Target, an antibiotic biosynthesis monooxygenase from Bacteroidota: MIVRLVKMTFRPEEVQRFQGLFERWKDKIIGSPGCLALELLHDVEDPCVFFTHSHWRSPADLEAYRVSDVFGNVWPVVKTLFSSPAEAWSTTSEHLLPERKSSTPHLPE

Starting binder, a 122-residue nanobody: QWQLVESGGGLVQAGGSLRLSCTASGFLLRLYVVGWYRQTAGNEREWVAFIFRDGDTFYADSVKGRFTISRDNAKNTVYLQMNSLKPEDTAVYYCAALGPSSSYDLDITTYWGQGTPVTVSS

Predicted complex (target, then binder):
Amino acid sequence: MIVRLVKMTFRPEEVQRFQGLFERWKDKIIGSPGCLALELLHDVEDPCVFFTHSHWRSPADLEAYRVSDVFGNVWPVVKTLFSSPAEAWSTTSEHLLPERKSSTPHLPE
Amino acid sequence: QWQLVESGGGLVQAGGSLRLSCTASGFLLRLYVVGWYRQTAGNEREWVAFIFRDGDTFYADSVKGRFTISRDNAKNTVYLQMNSLKPEDTAVYYCAALGPSSSYDLDITTYWGQGTPVTVSS
Repeated sequence: MIVRLVKMTFRPEEVQRFQGLFERWKDKIIGSPGCLALELLHDVEDPCVFFTHSHWRSPADLEAYRVSDVFGNVWPVVKTLFSSPAEAWSTTSEHLLPERKSSTPHLPE
Repeated sequence: QWQLVESGGGLVQAGGSLRLSCTASGFLLRLYVVGWYRQTAGNEREWVAFIFRDGDTFYADSVKGRFTISRDNAKNTVYLQMNSLKPEDTAVYYCAALGPSSSYDLDITTYWGQGTPVTVSS
């Protein structure tokens, strides 16, 4: 399983345009063969910085996506919105600890 | 040798219409996302509209409802129909073909036309 992280830094005036593109294409991305999870992350301090965090069954599935019509349609447009070059990492999970459940605030009865 | 050629620009009165064409030779435009951009003197190129390989479209807010991008794959051509033109639409209009990246990096192949000037008189 491959965990893929892509860091994107947008020009400020293009942030809403990117968000609109992601909303239109997110379901096509997660629907790609071997895509197991897709998350869009927004940096807590820099409003122009986003990450895609995705899980792929195999390196072959990730490669098939990167040459697919889905990627070939969305990435060229998204790339035109950057203020600096994107960075990407393809990793394997070395340690995954169980998610801790958070307590839901107890409402007054 | 590949080439992208824009045509259809000119002088038009405010409220008028123009249709721009972008024709490729030496490669199949249907394999590319195609965009129209415009540039005024002293400014950076501004995105106007994209047409995706599956025919879906995306417009800048400033032209939404007035401009329509379309594709004729048999003629290897993309069009920009510009209606209800305003003086602020005056620019040089560029066509761009945005290609797939290689499987090992995030770069794309981009082809640009030479531009077609549009002047909208008030």

Numbering runs sequentially along each chain. The site is mostly helical, with a nonpolar patch (target Leu21, Trp25, Trp75, Pro76 and Val77) alongside polar Asn73 and charged residues such as Arg24, Lys28, Asp69 and Lys79. The binder meets it mainly through CDR2 and CDR3.

All structures and effects here are predicted, with no binding measurements behind them. Each design is built from, and compared with, the best so far, called the parent.

## Design 1: position 98

Does Leu98Trp bring about stronger binding than the parent's? No, predicted binding weakens. In CDR3, Leu98 rests against target Pro76 and Thr80. Tryptophan may be too bulky there, though the variant cannot be placed reliably.

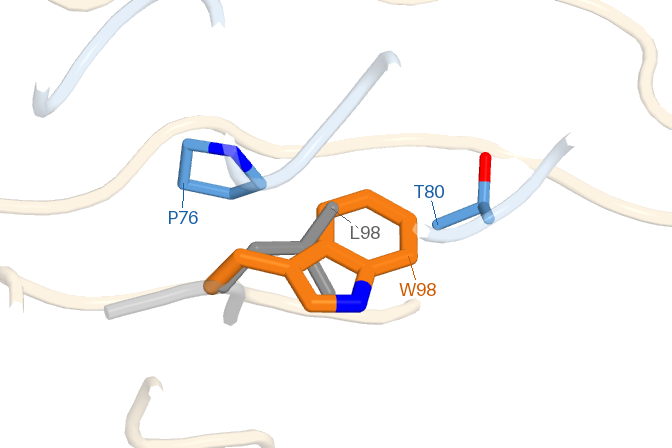
Leu98Trp, with the old side chain gray, the new one orange, and target Pro76 and Thr80 blue. In every panel, a dashed line is a polar contact in that particular model; some don't hold up in repeat predictions, and the text doesn't count them.

## Design 2: positions 53 and 54

How would Arg53Lys with Asp54Tyr change engagement with the target? Modelled engagement weakens greatly. In the parent's CDR2, Arg53 pairs with target Asp69 and makes a backbone hydrogen bond with Asn73, while Asp54 pairs with target Lys28. The new contacts are uncertain, and neither swap can be singled out.

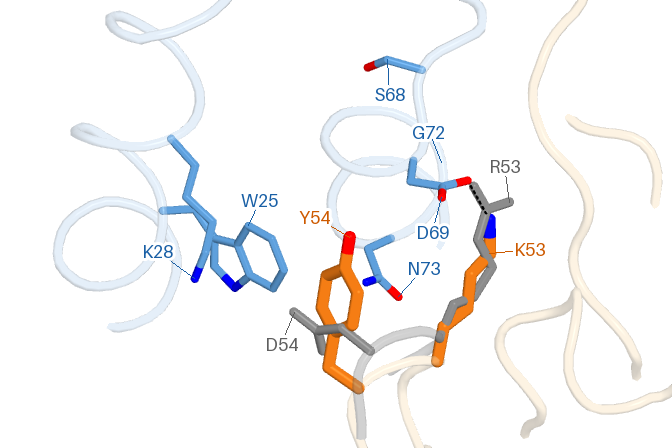
Arg53Lys and Asp54Tyr near target Lys28, Asp69 and Asn73.

## Design 3: position 33

Does Val33Tyr weaken the interaction? Yes, the predicted loss is large. Val33 in CDR1 sits against target Asn73 and Val77. No dependable pose emerges with tyrosine, whose ring probably needs more room.

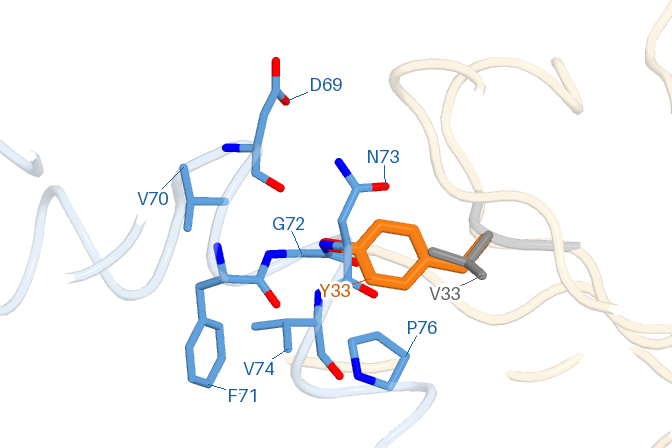
Val33Tyr overlaid on the parent's pose, near target Gly72, Asn73 and Pro76.

## Design 4: positions 53 and 54

Would you expect Arg53Leu with Asp54Thr to destabilise the complex? Yes, computed stability falls sharply. Neither new side chain can form the parent's salt bridges to target Asp69 and Lys28, but the paired change and an uncertain pose leave the cause open.

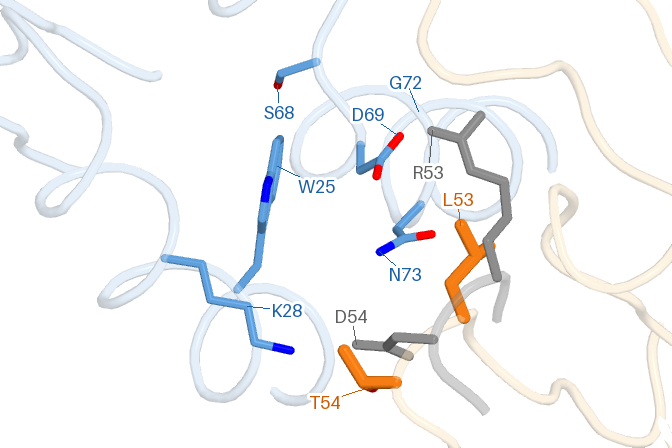
Arg53Leu and Asp54Thr near target Lys28, Asp69 and Asn73.

## Design 5: position 102

Will the target be bound less tightly after Ser102Gly? No, predicted binding is about the same. Neither residue keeps a lasting contact from this CDR3 position, which may explain the indifference. The parent stays.

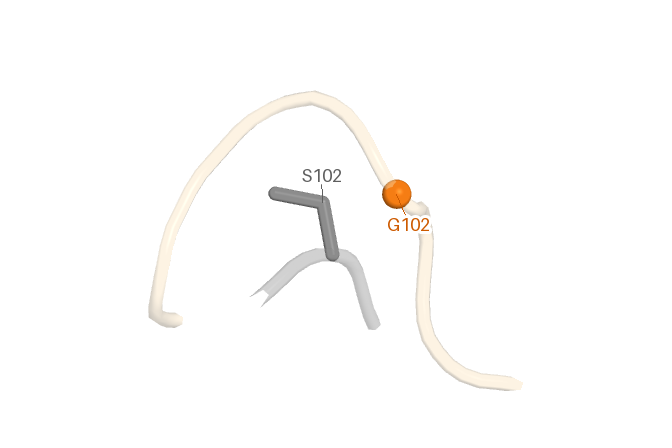
Ser102Gly, with no target residue near enough to draw.

## Design 6: position 54

Would Asp54Ile tighten or loosen the grip? The modelled grip loosens. Isoleucine cannot pair with target Lys28 as aspartate does, and its placement is unclear. Charge need not be the cause, since a branched, greasy side chain may simply suit this partly polar spot poorly.

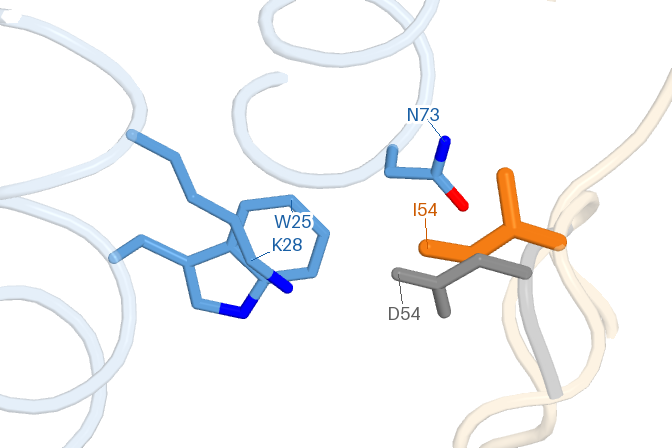
Asp54Ile near target Trp25, Lys28 and Asn73.

## Design 7: positions 52 and 107

Do Phe52Met and Asp107Leu bring about stronger binding? No, predicted binding is far weaker. Phe52 in CDR2 lies against target Trp25, Asn73 and Val77, and Asp107 in CDR3 pairs with target Lys79. Ring and charge vanish together, and no trustworthy pose remains, so their shares are unknown.

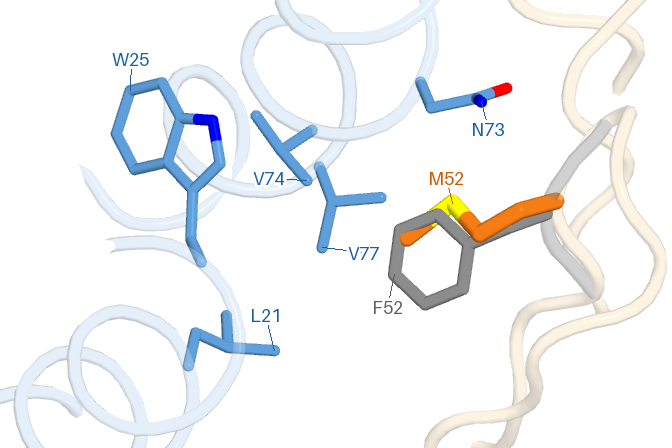
Phe52Met near target Trp25, Asn73 and Val77.

## Design 8: positions 106 and 107

How would Leu106Phe with Asp107Trp change engagement? It is predicted to weaken. Leu106 in CDR3 touches target Trp75 and Ala86, with a backbone hydrogen bond to Trp75. The added rings might crowd this area, or the missing salt bridge to target Lys79 might matter; the structure is too uncertain to tell.

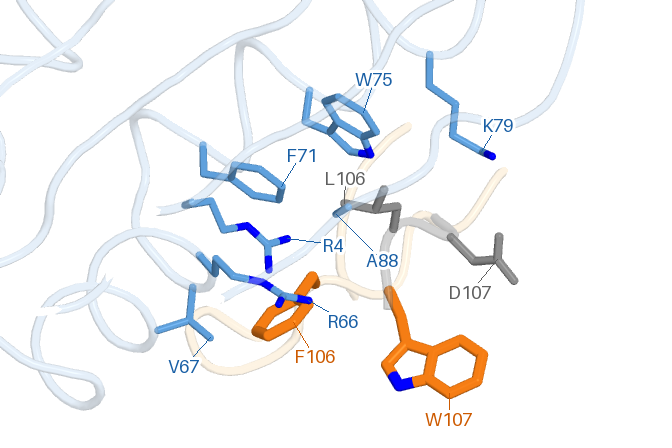
Leu106Phe and Asp107Trp overlaid on the parent's pose, near target Trp75 and Lys79.

## Design 9: position 52

Does Phe52Tyr weaken the interaction? Yes, the computed interaction is much weaker. Tyrosine adds only a hydroxyl to the ring that meets target Trp25, Asn73 and Val77. Its contacts are unresolved, but that polar group plausibly lacks space or a partner.

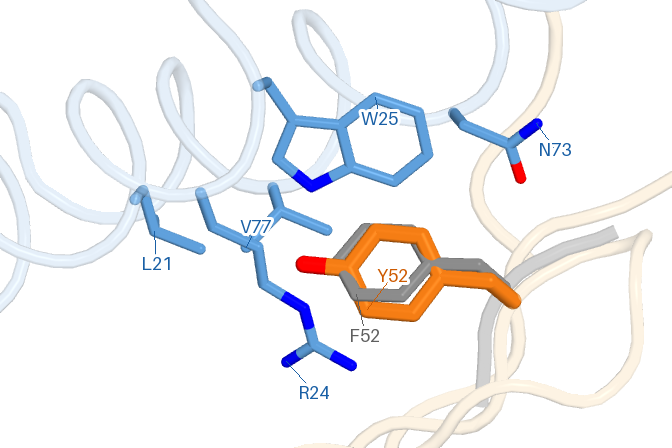
Phe52Tyr near target Leu21, Trp25 and Val77.

## Design 10: position 54

Would you expect Asp54Asn to destabilise the complex? No, predicted stability improves, and this becomes the parent. The salt bridge to target Lys28 gives way to glancing contact with Trp25, Lys28 and Asn73. Elsewhere, binder Leu106 gains target Ala88, and binder Asp56 loses its pairing with target Arg24.

These contacts do not clearly explain the gain. Taken with isoleucine's result, it suggests that a small polar side chain matters more here than a charge.

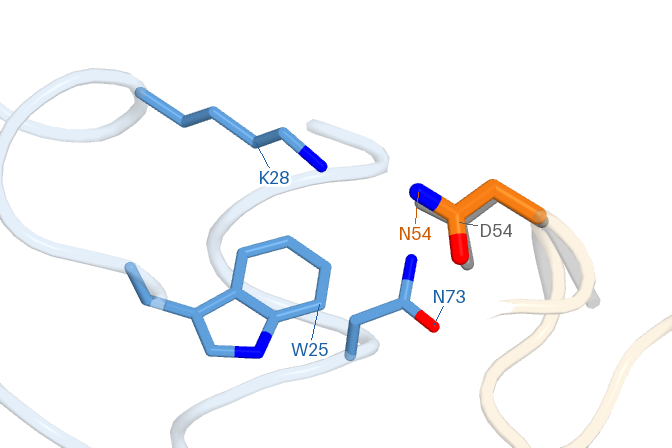
Asp54Asn near target Trp25, Lys28 and Asn73.

## Design 11: positions 57 and 108

Will the target be bound less tightly after Thr57Trp and Ile108Thr? Yes, less tightly, by prediction. Thr57 in CDR2 makes a backbone hydrogen bond with target Arg24, and Ile108 in CDR3 leans on target Pro76 and Lys79. Either contact could suffer, but the new arrangement is unresolved.

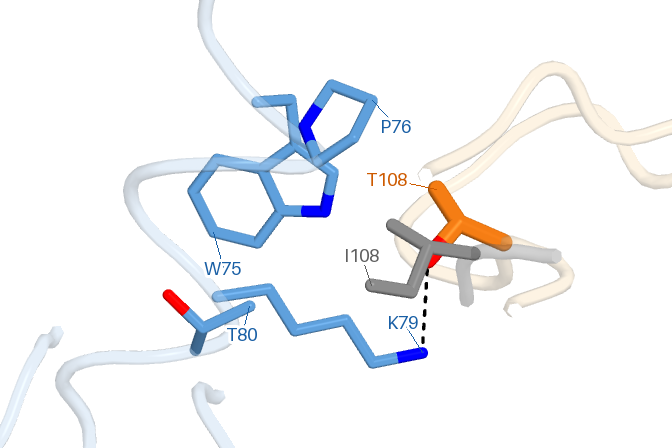
Ile108Thr near target Pro76 and Lys79.

## Design 12: positions 58 and 107

Would Phe58Val with Asp107Lys tighten or loosen the grip? The predicted grip loosens greatly. Valine may fall short of target Leu21, which Phe58 reaches from CDR2, and lysine may repel target Lys79, the aspartate's partner. Without a reliable pose or separate swaps, both remain guesses.

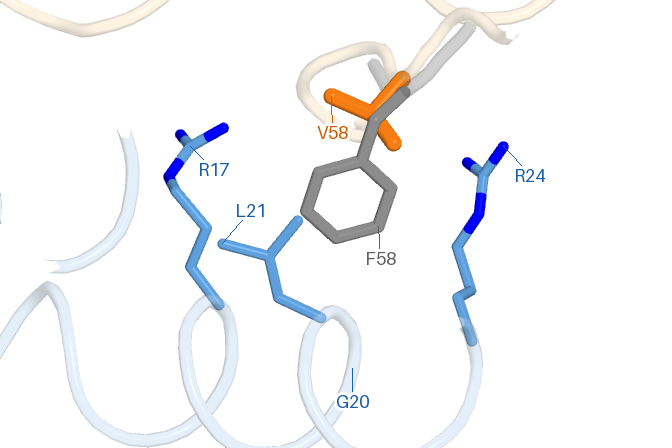
Phe58Val near target Arg17, Leu21 and Arg24.

## Design 13: position 58

Does Phe58Leu bring about stronger binding? Yes, predicted binding strengthens, and the swap is carried forward. Leucine keeps target Leu21 and adds Arg17, perhaps fitting this helix better than a flat ring.

Binder Trp47 and Phe50 gain packing against target Glu14 and Thr80, respectively. Binder Asp56 switches its salt bridge from target Lys28 to Arg24, while binder Asp105 loses packing against target Arg66.

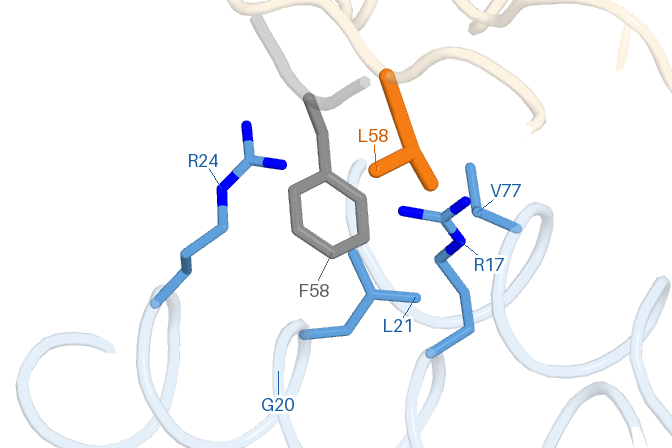
Phe58Leu near target Arg17, Leu21 and Arg24.

## Design 14: position 52

How would Phe52Asp change engagement? Modelled engagement drops steeply. Aspartate keeps target Asn73 but gives up Trp25 and Val77, and the binder's framework Trp47 loses target Glu14 and Leu81. As with tyrosine, polarity seems unwelcome in this hydrophobic spot.

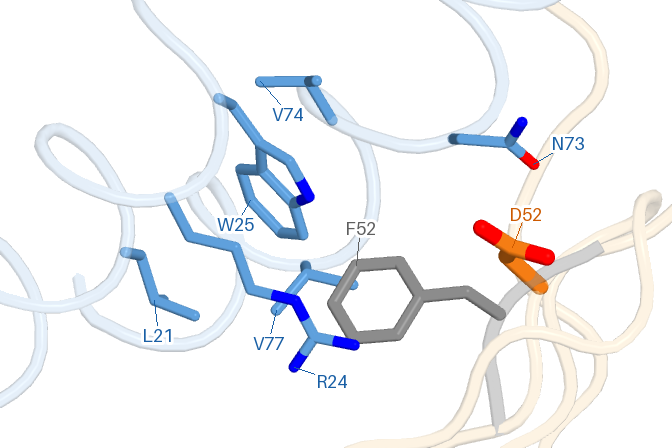
Phe52Asp near target Trp25, Asn73 and Val77.

## Design 15: position 33

Does Val33Leu weaken the interaction? Yes, severely, in the prediction. The parent's valine nestles against target Asn73, while leucine yields no credible pose. Together with tyrosine's result, this suggests a tight size limit.

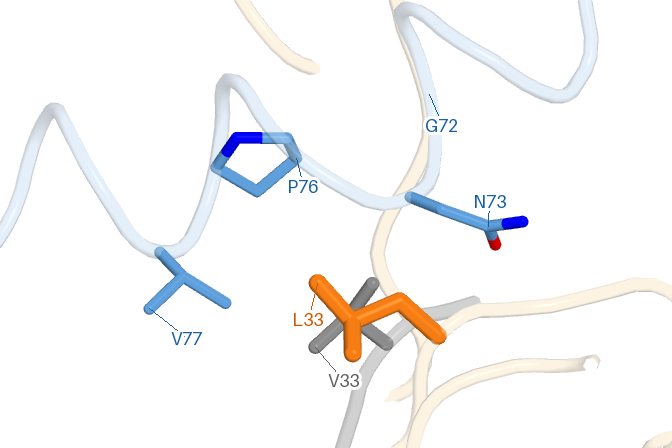
Val33Leu near target Asn73, Pro76 and Val77.

## Design 16: position 108

Would you expect Ile108Tyr to destabilise the complex? Yes, it is computed to be far less stable. Isoleucine fits against target Pro76 and Lys79, where a long, rigid ring may not, though tyrosine's position is uncertain.

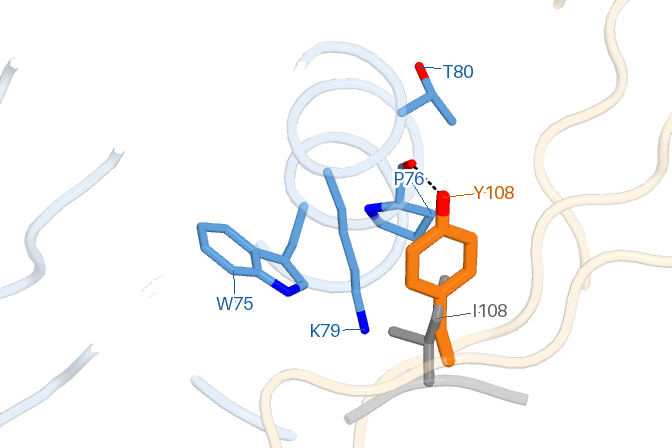
Ile108Tyr near target Pro76, Lys79 and Thr80.

## Design 17: position 106

Will the target be bound less tightly after Leu106Trp? Yes, predicted binding is looser. Tryptophan keeps target Trp75 and Ala88 and the backbone hydrogen bond, trading Ala86 and Glu87 for Arg4, Val6 and Phe71. Binder Val33 gains target Val77, but binder Trp47 loses target Glu14 and Leu81. Accommodating the ring may shift the binder at the framework's expense.

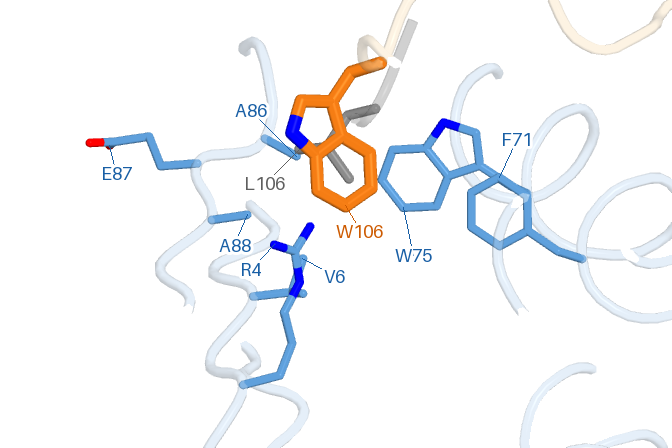
Leu106Trp near target Arg4, Val6, Phe71 and Trp75.

## Design 18: position 101

Would Ser101Asp tighten or loosen the grip? The computed grip loosens. Ser101 in CDR3 grazes target Arg66 and Phe71, whereas aspartate holds no lasting contact. Binder Asn54 and Asp105 gain packing against target Trp25 and Arg66, respectively, so the contacts leave the decline unexplained.

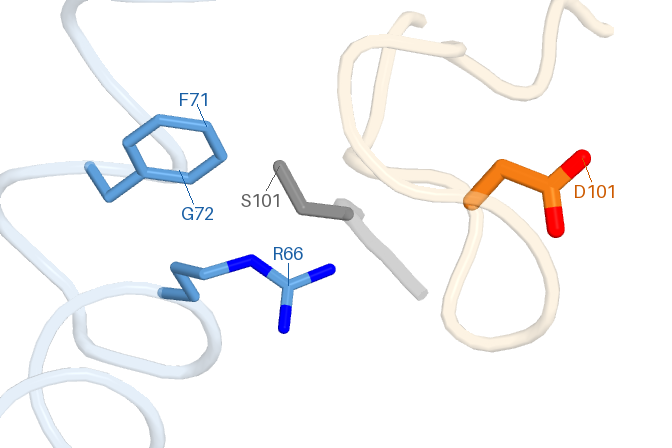
Ser101Asp near target Arg66, Phe71 and Gly72.

## Design 19: positions 99 and 104

Do Gly99Glu and Tyr104Ser bring about stronger binding? Yes, predicted binding strengthens, and both CDR3 swaps are kept. Glu99 brushes target Pro76, where glycine has no stable contact. Ser104 makes a backbone hydrogen bond with target Arg66, which tyrosine only skims.

Binder Asn54 gains target Trp25, binder Pro100 gains target Phe71, and binder Arg53 shifts its packing from target Asp69 to Gly72 while keeping the salt bridge. The loop may settle better, but neither swap can be credited alone.

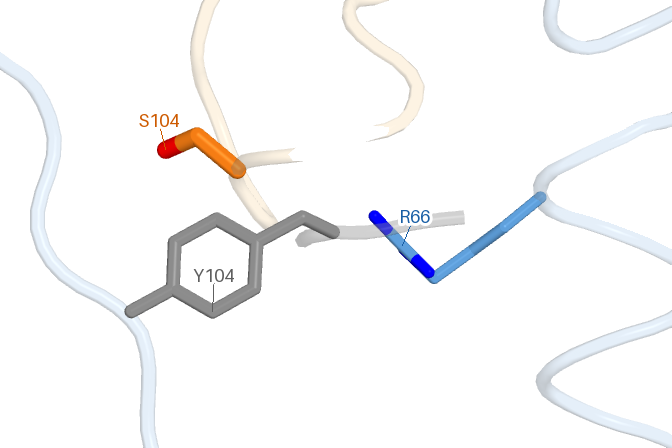
Tyr104Ser beside target Arg66.

## What this target wants

Design 19 is the best overall, predicted to bind far better than the start. It carries Asp54Asn, Phe58Leu, Gly99Glu and Tyr104Ser.

Its sequence: QWQLVESGGGLVQAGGSLRLSCTASGFLLRLYVVGWYRQTAGNEREWVAFIFRNGDTLYADSVKGRFTISRDNAKNTVYLQMNSLKPEDTAVYYCAALEPSSSSDLDITTYWGQGTPVTVSS

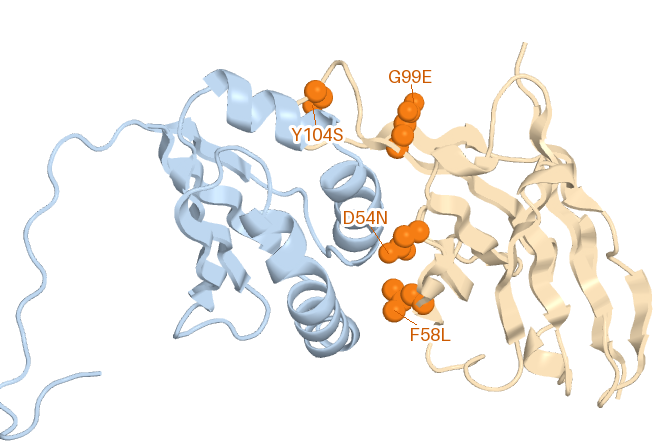
The whole final complex, target pale blue and binder pale orange, with side chains that differ from the start as orange spheres.

The predictions favor closely sized nonpolar side chains at the core: phenylalanine at binder position 52 against target Trp25 and Val77, valine at 33 against target Asn73, and leucine at 58 against target Arg17 and Leu21. In CDR3, they favor Leu98 and Ile108 over target Pro76, and Leu106 beside target Trp75. Binder Trp47 and Phe50 extend this packing, though neither is varied.

Around that core, the favored design has small, neutral Asn54 and a backbone hydrogen bond from Ser104 to target Arg66. Salt bridges join binder Arg53 to target Asp69, and binder Asp56, Asp61 and Asp105 to target arginines, although their individual worth is untested.

The predictions disfavor extra bulk at binder positions 33, 98, 106 and 108, polar groups at 52, isoleucine at 54 and aspartate at 101. Fit appears to count for more than size, and a salt bridge is not always worth keeping.